# Designing a nanobody against a DUF952 protein

Our target is a DUF952 domain-containing protein from an Acidimicrobiales bacterium, possibly one domain of it: MLLHIISKSDLERAKASGEIAPPSLESEGFVHCSYPDQLLIPANQRFHGRSDLVALVLNPAAIAQPLVVEDSYGSGTSFPHVYGPIPMDAIDRVIDFQPEPDGSFVLPPALRDSSHPDPESS

Our starting binder is this nanobody: EVQLVESGGGQVETGGSLRLSCQASGSISGILPMAWFRQRPGKEREFVATIRMNDGSTTYGSSVKGRFTISRDNAKSTVYLQMNSLKPEDTAVYYCYAKKSGHNSWGQGTQVTVSS

The two are predicted to dock like this:
Amino acid sequence: MLLHIISKSDLERAKASGEIAPPSLESEGFVHCSYPDQLLIPANQRFHGRSDLVALVLNPAAIAQPLVVEDSYGSGTSFPHVYGPIPMDAIDRVIDFQPEPDGSFVLPPALRDSSHPDPESS
Amino acid sequence: EVQLVESGGGQVETGGSLRLSCQASGSISGILPMAWFRQRPGKEREFVATIRMNDGSTTYGSSVKGRFTISRDNAKSTVYLQMNSLKPEDTAVYYCYAKKSGHNSWGQGTQVTVSS
């Protein structure tokens, strides 16, 4: 399950243009994505306190751009990066993504029901 | 399975040009993006250019935009990287990339060295 955090207003802009093309494409060259077990890292680092967000569930097979799992900051954690705009038809689901009262995020229940295998969970 | 073979690397002086080739073979039906990445000495791998094999649309990394051109020959299942106005900073191993549905494939890389 491939995920992307985006504001509701940027999602409306993407609906009008036909593609998801966030500012990171210009500044970093790729779209930031994550898997469910790492979603809260960017959520709490980059989006703390934001109440205007959704999480997009993306179909990787519908993404006709390079999709590369890499560790851009040497943090010890690799994240999926998409090198180009993501077409709107790659969106499988839109999940409301609200912070807790203290501004931090927890994994939404809708993302806990994925049957994602996790060989490192123990 | 998809095999990617790069060629065309070598040594060139600053301001020179090189053309890299990457030919895909094996189970190549359904490859859509092909791309070039590079790894400079002591640096993380970075994106260079990509092309969609069905419509030819392209995207470039900011450090190479205007100097490098990616192109395709679908009949040969091949992509090219024309590198013009080369700088010492372009010295790297250049890797070919292809994506087919849930599968990424990488080439072994070709060395490009730009001397002063």
């Amino acid at each position: 399950m491939l995920l992307h955090i985006i504001s509701k207003s940027d999602l409306e802009r993407a609906k009008a243009s036909g593609e998801i093309a966030p500012p990171s494409l210009e500044s970093e060259g790729f779209v930031h994505c994550s898997y469910p077990d790492q979603l809260l890292i960017p959520a709490n680092q980059r989006f703390h306190g934001r109440s205007d967000l959704v999480a997009l569930v993306l179909n990787p097979a519908a993404i006709a751009q390079p999709l590369v799992v890499e560790d851009s900051y040497g943090s010890g954690t690799s994240f999926p990066h998409v090198y180009g705009p993501i077409p709107m038809d790659a969106i499988d689901r839109v999940i409301d993504f609200q912070p807790e009262p203290d501004g931090s995020f927890v994994l939404p229940p809708a993302l806990r029901d994925s049957s994602h295998p996790d060989p490192e969970s123990s | 399975e998809v095999q990617l073979v790069e060629s065309g690397g070598g040594q060139v002086e600053t301001g020179g040009s090189l053309r890299l080739s990457c030919q895909a073979s094996g189970s190549i039906s359904g490859i859509l993006p092909m791309a070039w990445f590079r790894q400079r000495p002591g640096k993380e791998r970075e994106f260079v250019a990509t092309i969609r094999m069905n419509d030819g649309s392209t995207t470039y990394g900011s450090s190479v935009k205007g100097r490098f051109t990616i192109s395709r020959d679908n009949a040969k299942s091949t992509v090219y990287l024309q590198m013009n106005s080369l700088k010492p900073e372009d010295t790297a191993v250049y890797y070919c990339y292809a994506k087919k549905s849930g599968h990424n494939s990488w080439g072994q890389g070709t060395q490009v060295t730009v001397s002063s």

The site centers on a target loop, I63 to P66, between helical P60 and A61 and the strand residues L67 and V68, with Y83 nearby. Numbering is sequential along each chain, without an antibody scheme. Every structure and binding effect here is computed rather than measured. Each trial edits the best design so far, which we call the parent.

## Around the target's central loop

We begin in CDR2 with R52S, where the arginine rests against target A64. The predicted effect on binding, judged against the parent, is a reduction. Serine only grazes A64, probably because it lacks arginine's reach.

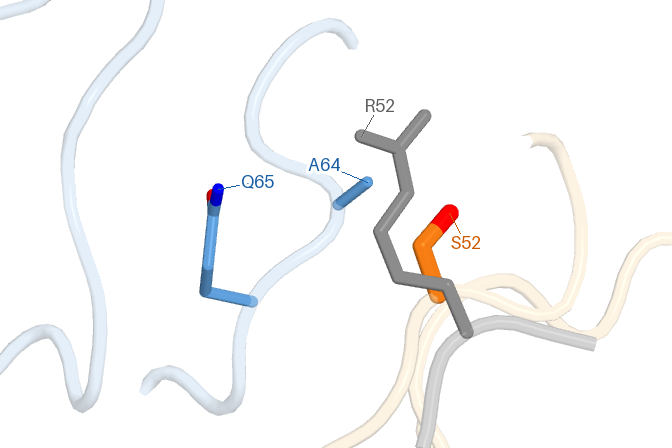
R52S near target A64 and Q65, with the old side chain gray, the new one orange and target residues blue. Only one of the repeated predictions is pictured each time, with dashes for its possible hydrogen bonds; some don't hold up in repeat predictions, and the text doesn't count them.

Now K99Y, in CDR3. The lysine hydrogen-bonds to the backbone of target P60 and I63 and lies against L67. Predicted affinity is greatly diminished. The variant has no reliable placement; a rigid ring presumably cannot follow lysine's path to that backbone.

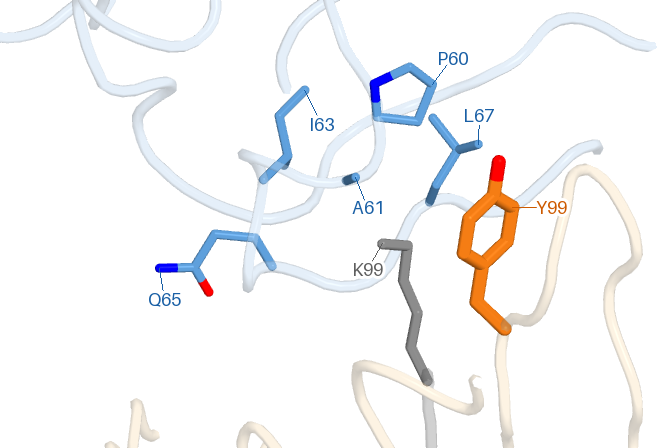
K99Y with target P60, I63 and L67.

Two residues along, S101Y replaces a serine that just brushes target A61. Following this edit, the modelled complex is far less stable. Its geometry is uncertain, so crowding by the ring is only a guess.

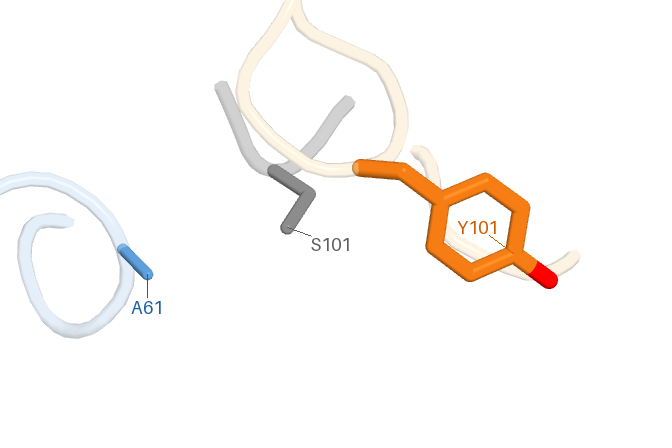
S101Y laid onto the parent's pose, beside target A61.

Over in CDR1, L32Y changes a leucine that sits against target A64. This variant is predicted to bind much more loosely. No trustworthy arrangement emerges, and tyrosine may be too bulky here.

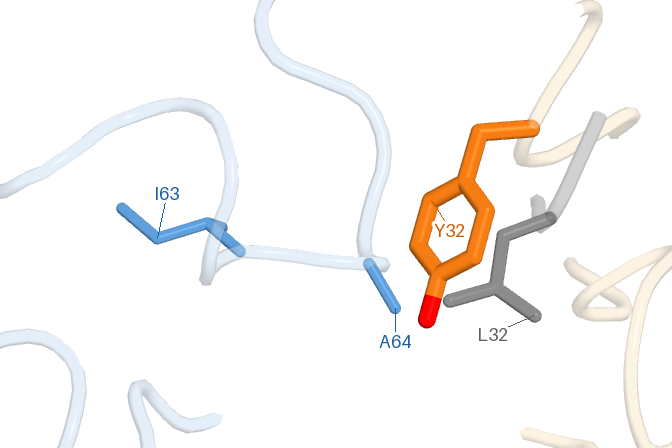
L32Y beside target I63 and A64.

Back in CDR3, consider Y97W. The tyrosine covers target P66 and V68 and hydrogen-bonds to the backbone of L67. Compared with the parent, the edit produces far looser predicted binding. We have no dependable contacts to inspect, but tryptophan is larger and lacks the hydroxyl that probably makes that bond.

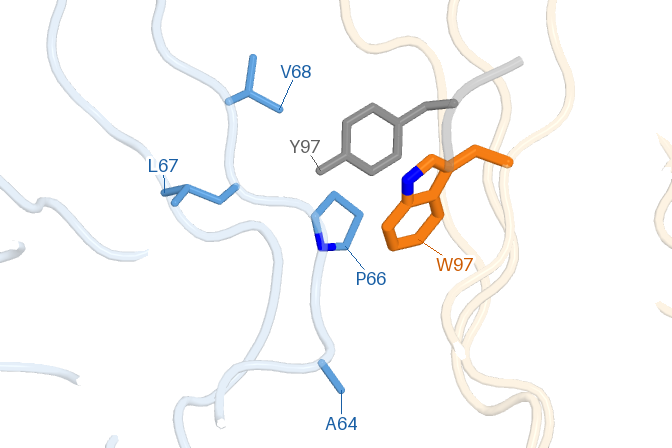
Y97W with target P66, L67 and V68.

## CDR3 along the helix and strand

G102Y puts a ring where glycine makes no consistent contact with the target. The predicted effect on binding is an improvement. The tyrosine hydrogen-bonds to target N59 and lies across P60 and A61, apparently covering helix surface that glycine left unused. We carry it forward.

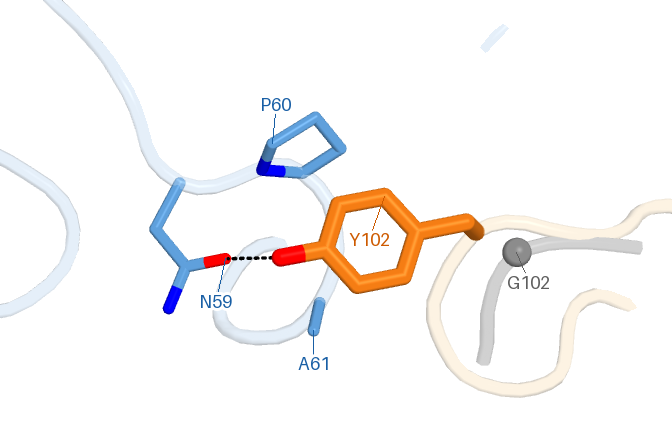
G102Y with target N59, P60 and A61.

With K99Q, we return to the lysine that bonds to the backbone of target P60 and I63. Predicted affinity falls far below the parent's, and the docking is uncertain. Glutamine can donate hydrogen bonds, but it is shorter and uncharged, which may matter for holding backbone carbonyls.

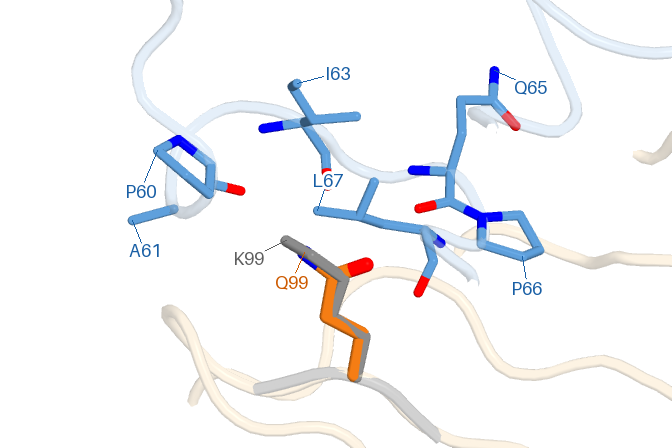
K99Q laid onto the parent's pose, near target P60, I63 and L67.

N104T changes an asparagine that hydrogen-bonds to the backbone of target L67. The modelled complex is about equally stable. Threonine loses the bond and scarcely reaches L67, suggesting that this bond contributes little. The parent stays, with its asparagine.

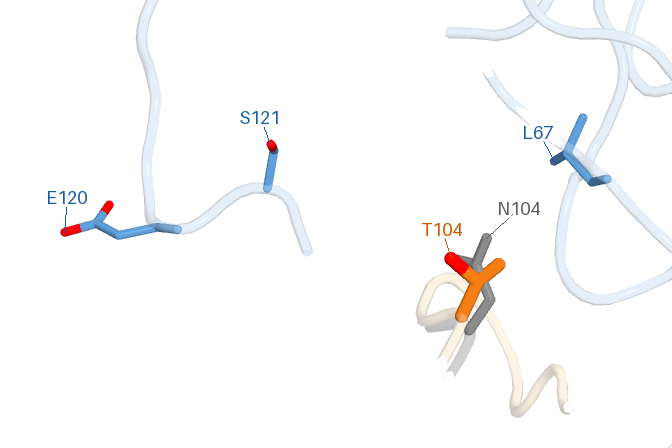
N104T with target L67, E120 and S121.

## CDR2 and CDR3 across the site

T59W is in CDR2, where the binder's threonine has no lasting contact with the target. The variant is predicted to bind more tightly. Tryptophan settles against target L25, G84 and P85, and its broad ring likely buries nonpolar surface that threonine could not reach. It joins Y102 in the parent.

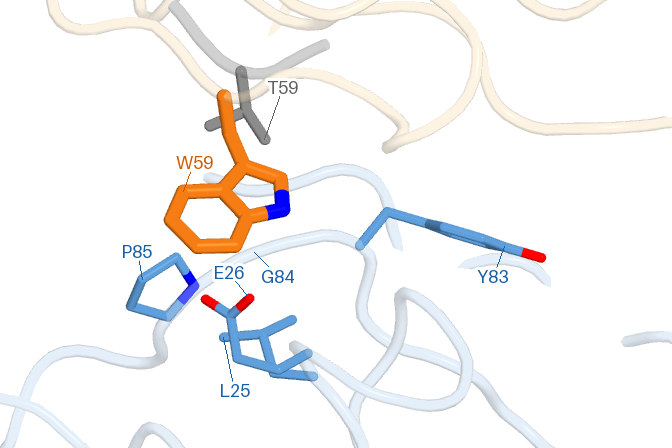
T59W with target L25, G84 and P85.

On this new parent we try K99Q again, replacing the same link to the backbone of target P60 and I63. It produces much looser predicted binding.

This time we can see the contacts. Glutamine lies against target L67 and bonds to its backbone instead. Binder P33 gains contact with target P66, as does binder Y97 with V68. But binder Y102 comes off P60 and A61, and N104 loses its bond to L67. The lysine seems to position the surrounding CDR3 as well as making its own bonds.

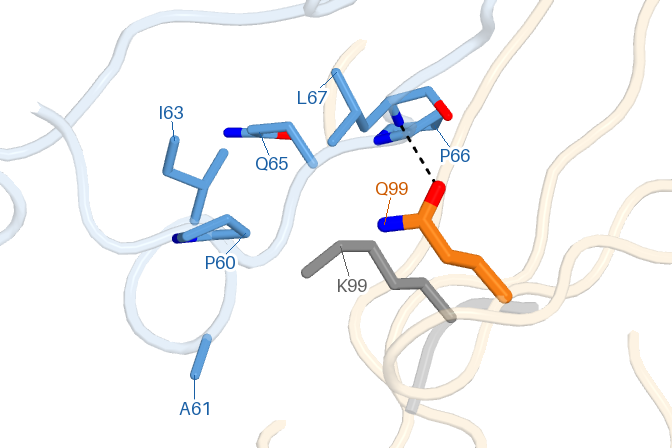
K99Q with target P60, A61, I63 and L67.

Y97K replaces the tyrosine that now rests on target P66 and bonds to the backbone of L67. The predicted effect is a large reduction in binding, with no credible placement. Lysine can donate a hydrogen bond, but it offers no flat face for the proline, which may be the trouble.

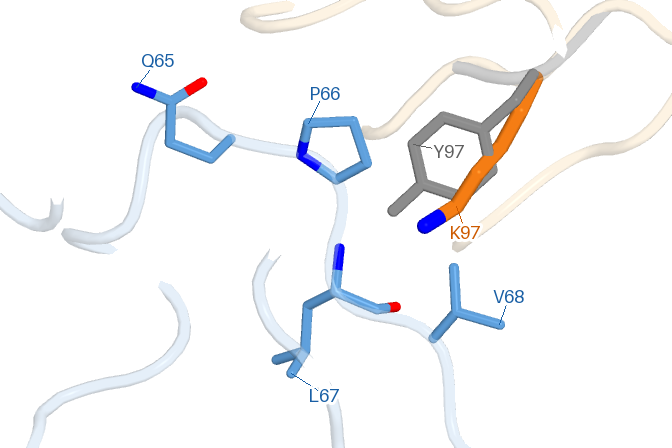
Y97K laid onto the parent's pose, near target P66, L67 and V68.

In CDR2, T50M lengthens a side chain that touches target P66. Predicted affinity is diminished versus the parent. Methionine keeps P66 and also reaches Q65, so the contacts alone do not explain the loss. Touching more of the target is not always a gain.

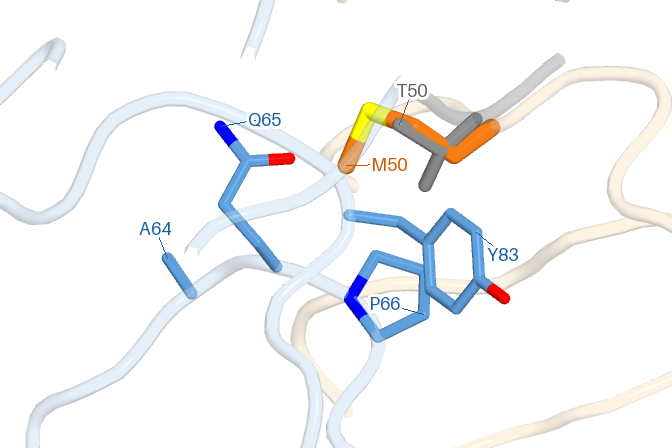
T50M with target Q65 and P66.

Y97S puts a small residue in place of the ring on target P66 and its bond to L67. The modelled complex is far less stable, and its arrangement is unclear. Serine has a hydroxyl, but little reach. Together with tryptophan and lysine, it suggests that this position needs both tyrosine's ring and the hydroxyl at its tip.

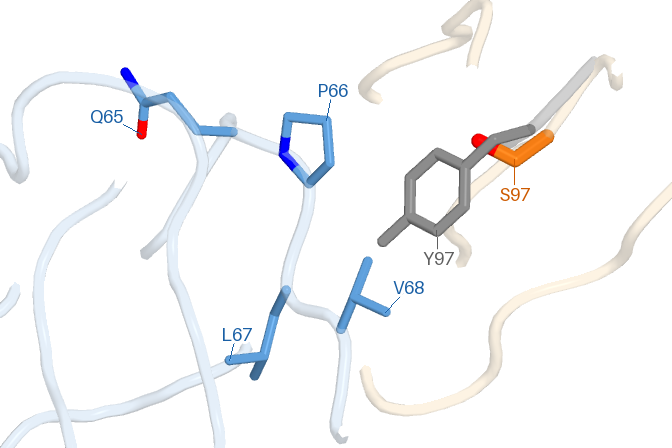
Y97S with target P66, L67 and V68.

## CDR1 and CDR3 around A61 to Q65

P33G removes a CDR1 proline that presses against target A64 and Q65. This variant is predicted to bind more tightly. Glycine itself hardly meets A64, but binder L32 and S101 now rest on target A61, and binder K99 on I63. Removing the rigid ring plausibly lets these residues settle closer. We keep the glycine.

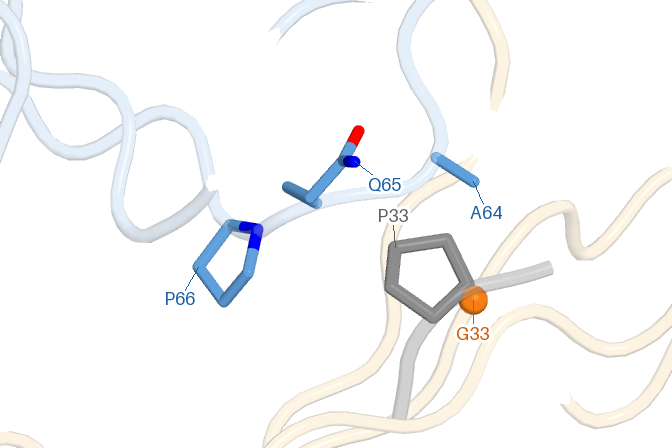
P33G with target A64, Q65 and P66.

K99M replaces the lysine that bonds to the backbone of target P60 and I63 and lies along I63 and L67. It produces far looser predicted binding, without a reliable placement. Methionine is long and flexible but has no donor at its tip. Alongside tyrosine and glutamine, this points to a need for both lysine's reach and its charged amino group.

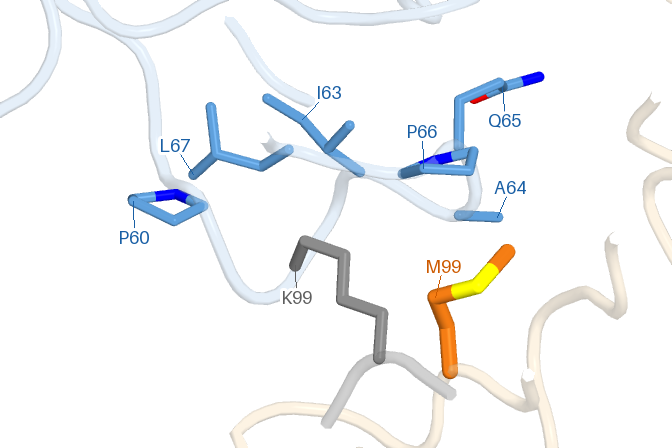
K99M with target P60, I63 and L67.

G33D adds a side chain where glycine only skims target A64. The predicted effect is a large reduction in binding, and the geometry is uncertain. Aspartate may crowd the space that glycine opened, while bringing a charge with no obvious partner.

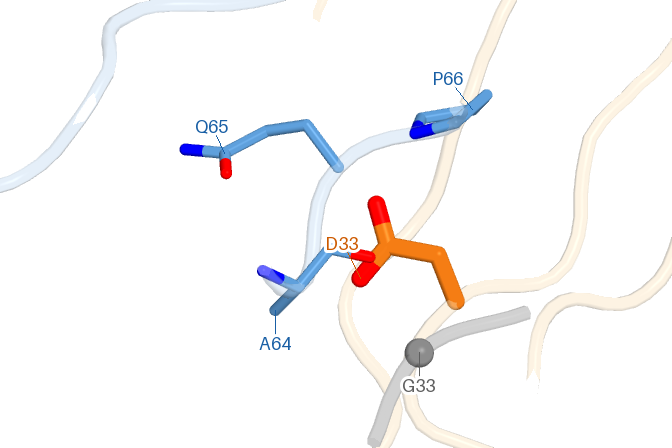
G33D with target A64, Q65 and P66.

L32R changes the leucine that now touches target A61 and A64. Predicted affinity is diminished versus the parent. Arginine keeps A64 but trades packing on A61 for a hydrogen bond to its backbone. With the tyrosine result, this suggests that the two alanines suit a moderately sized nonpolar partner.

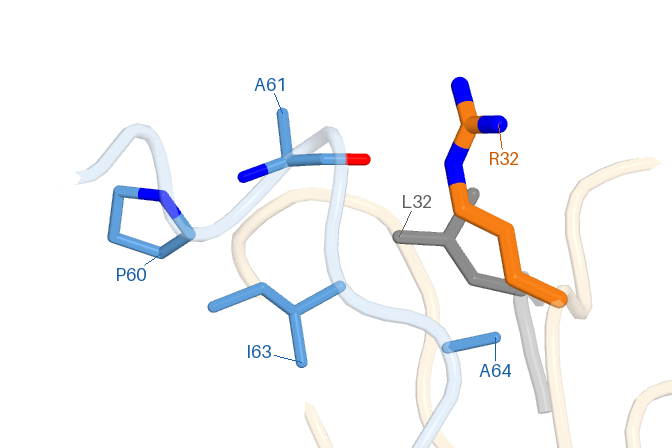
L32R with target A61 and A64.

## What this target wants

The best design carries G102Y+T59W+P33G and is predicted to bind far better than the start, with a confidently modelled interface: EVQLVESGGGQVETGGSLRLSCQASGSISGILGMAWFRQRPGKEREFVATIRMNDGSTWYGSSVKGRFTISRDNAKSTVYLQMNSLKPEDTAVYYCYAKKSYHNSWGQGTQVTVSS

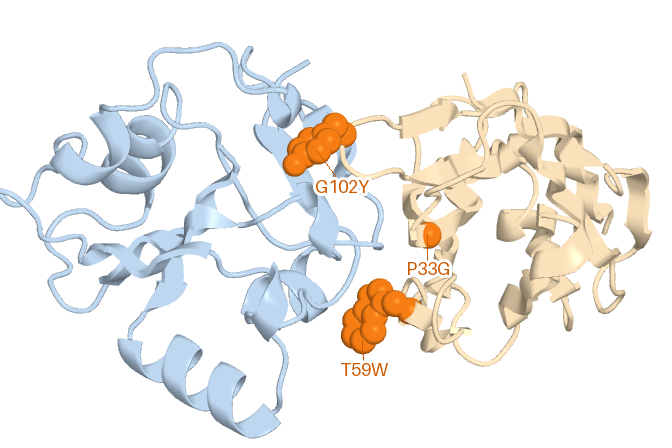
The whole final complex, with the target pale blue, the binder pale orange and side chains that differ from the start as orange spheres.

At the center, the predictions favor keeping binder K99, a long, charged donor for the backbone of target P60 and I63, and binder Y97, which rests on P66 and bonds to the backbone of L67. Binder F37, F47 and W106 add aromatic cover over target P66, V68 and Y83, though no trial tests them.

At the edges, they favor aromatic rings where surface lies unused: binder Y102 on target P60, and binder W59 on target L25, G84 and P85. Near target A61 to P66, they favor a close fit, with glycine at binder position 33, leucine at 32, threonine at 50 and serine at 101. Arginine at 52 supplies reach to A64, while position 104 tolerates threonine.

What the predictions warn against is replacing binder K99 or Y97, shortening R52 to serine, lengthening T50 to methionine, and putting tyrosine at 32 or 101 or a charge at 32 or 33.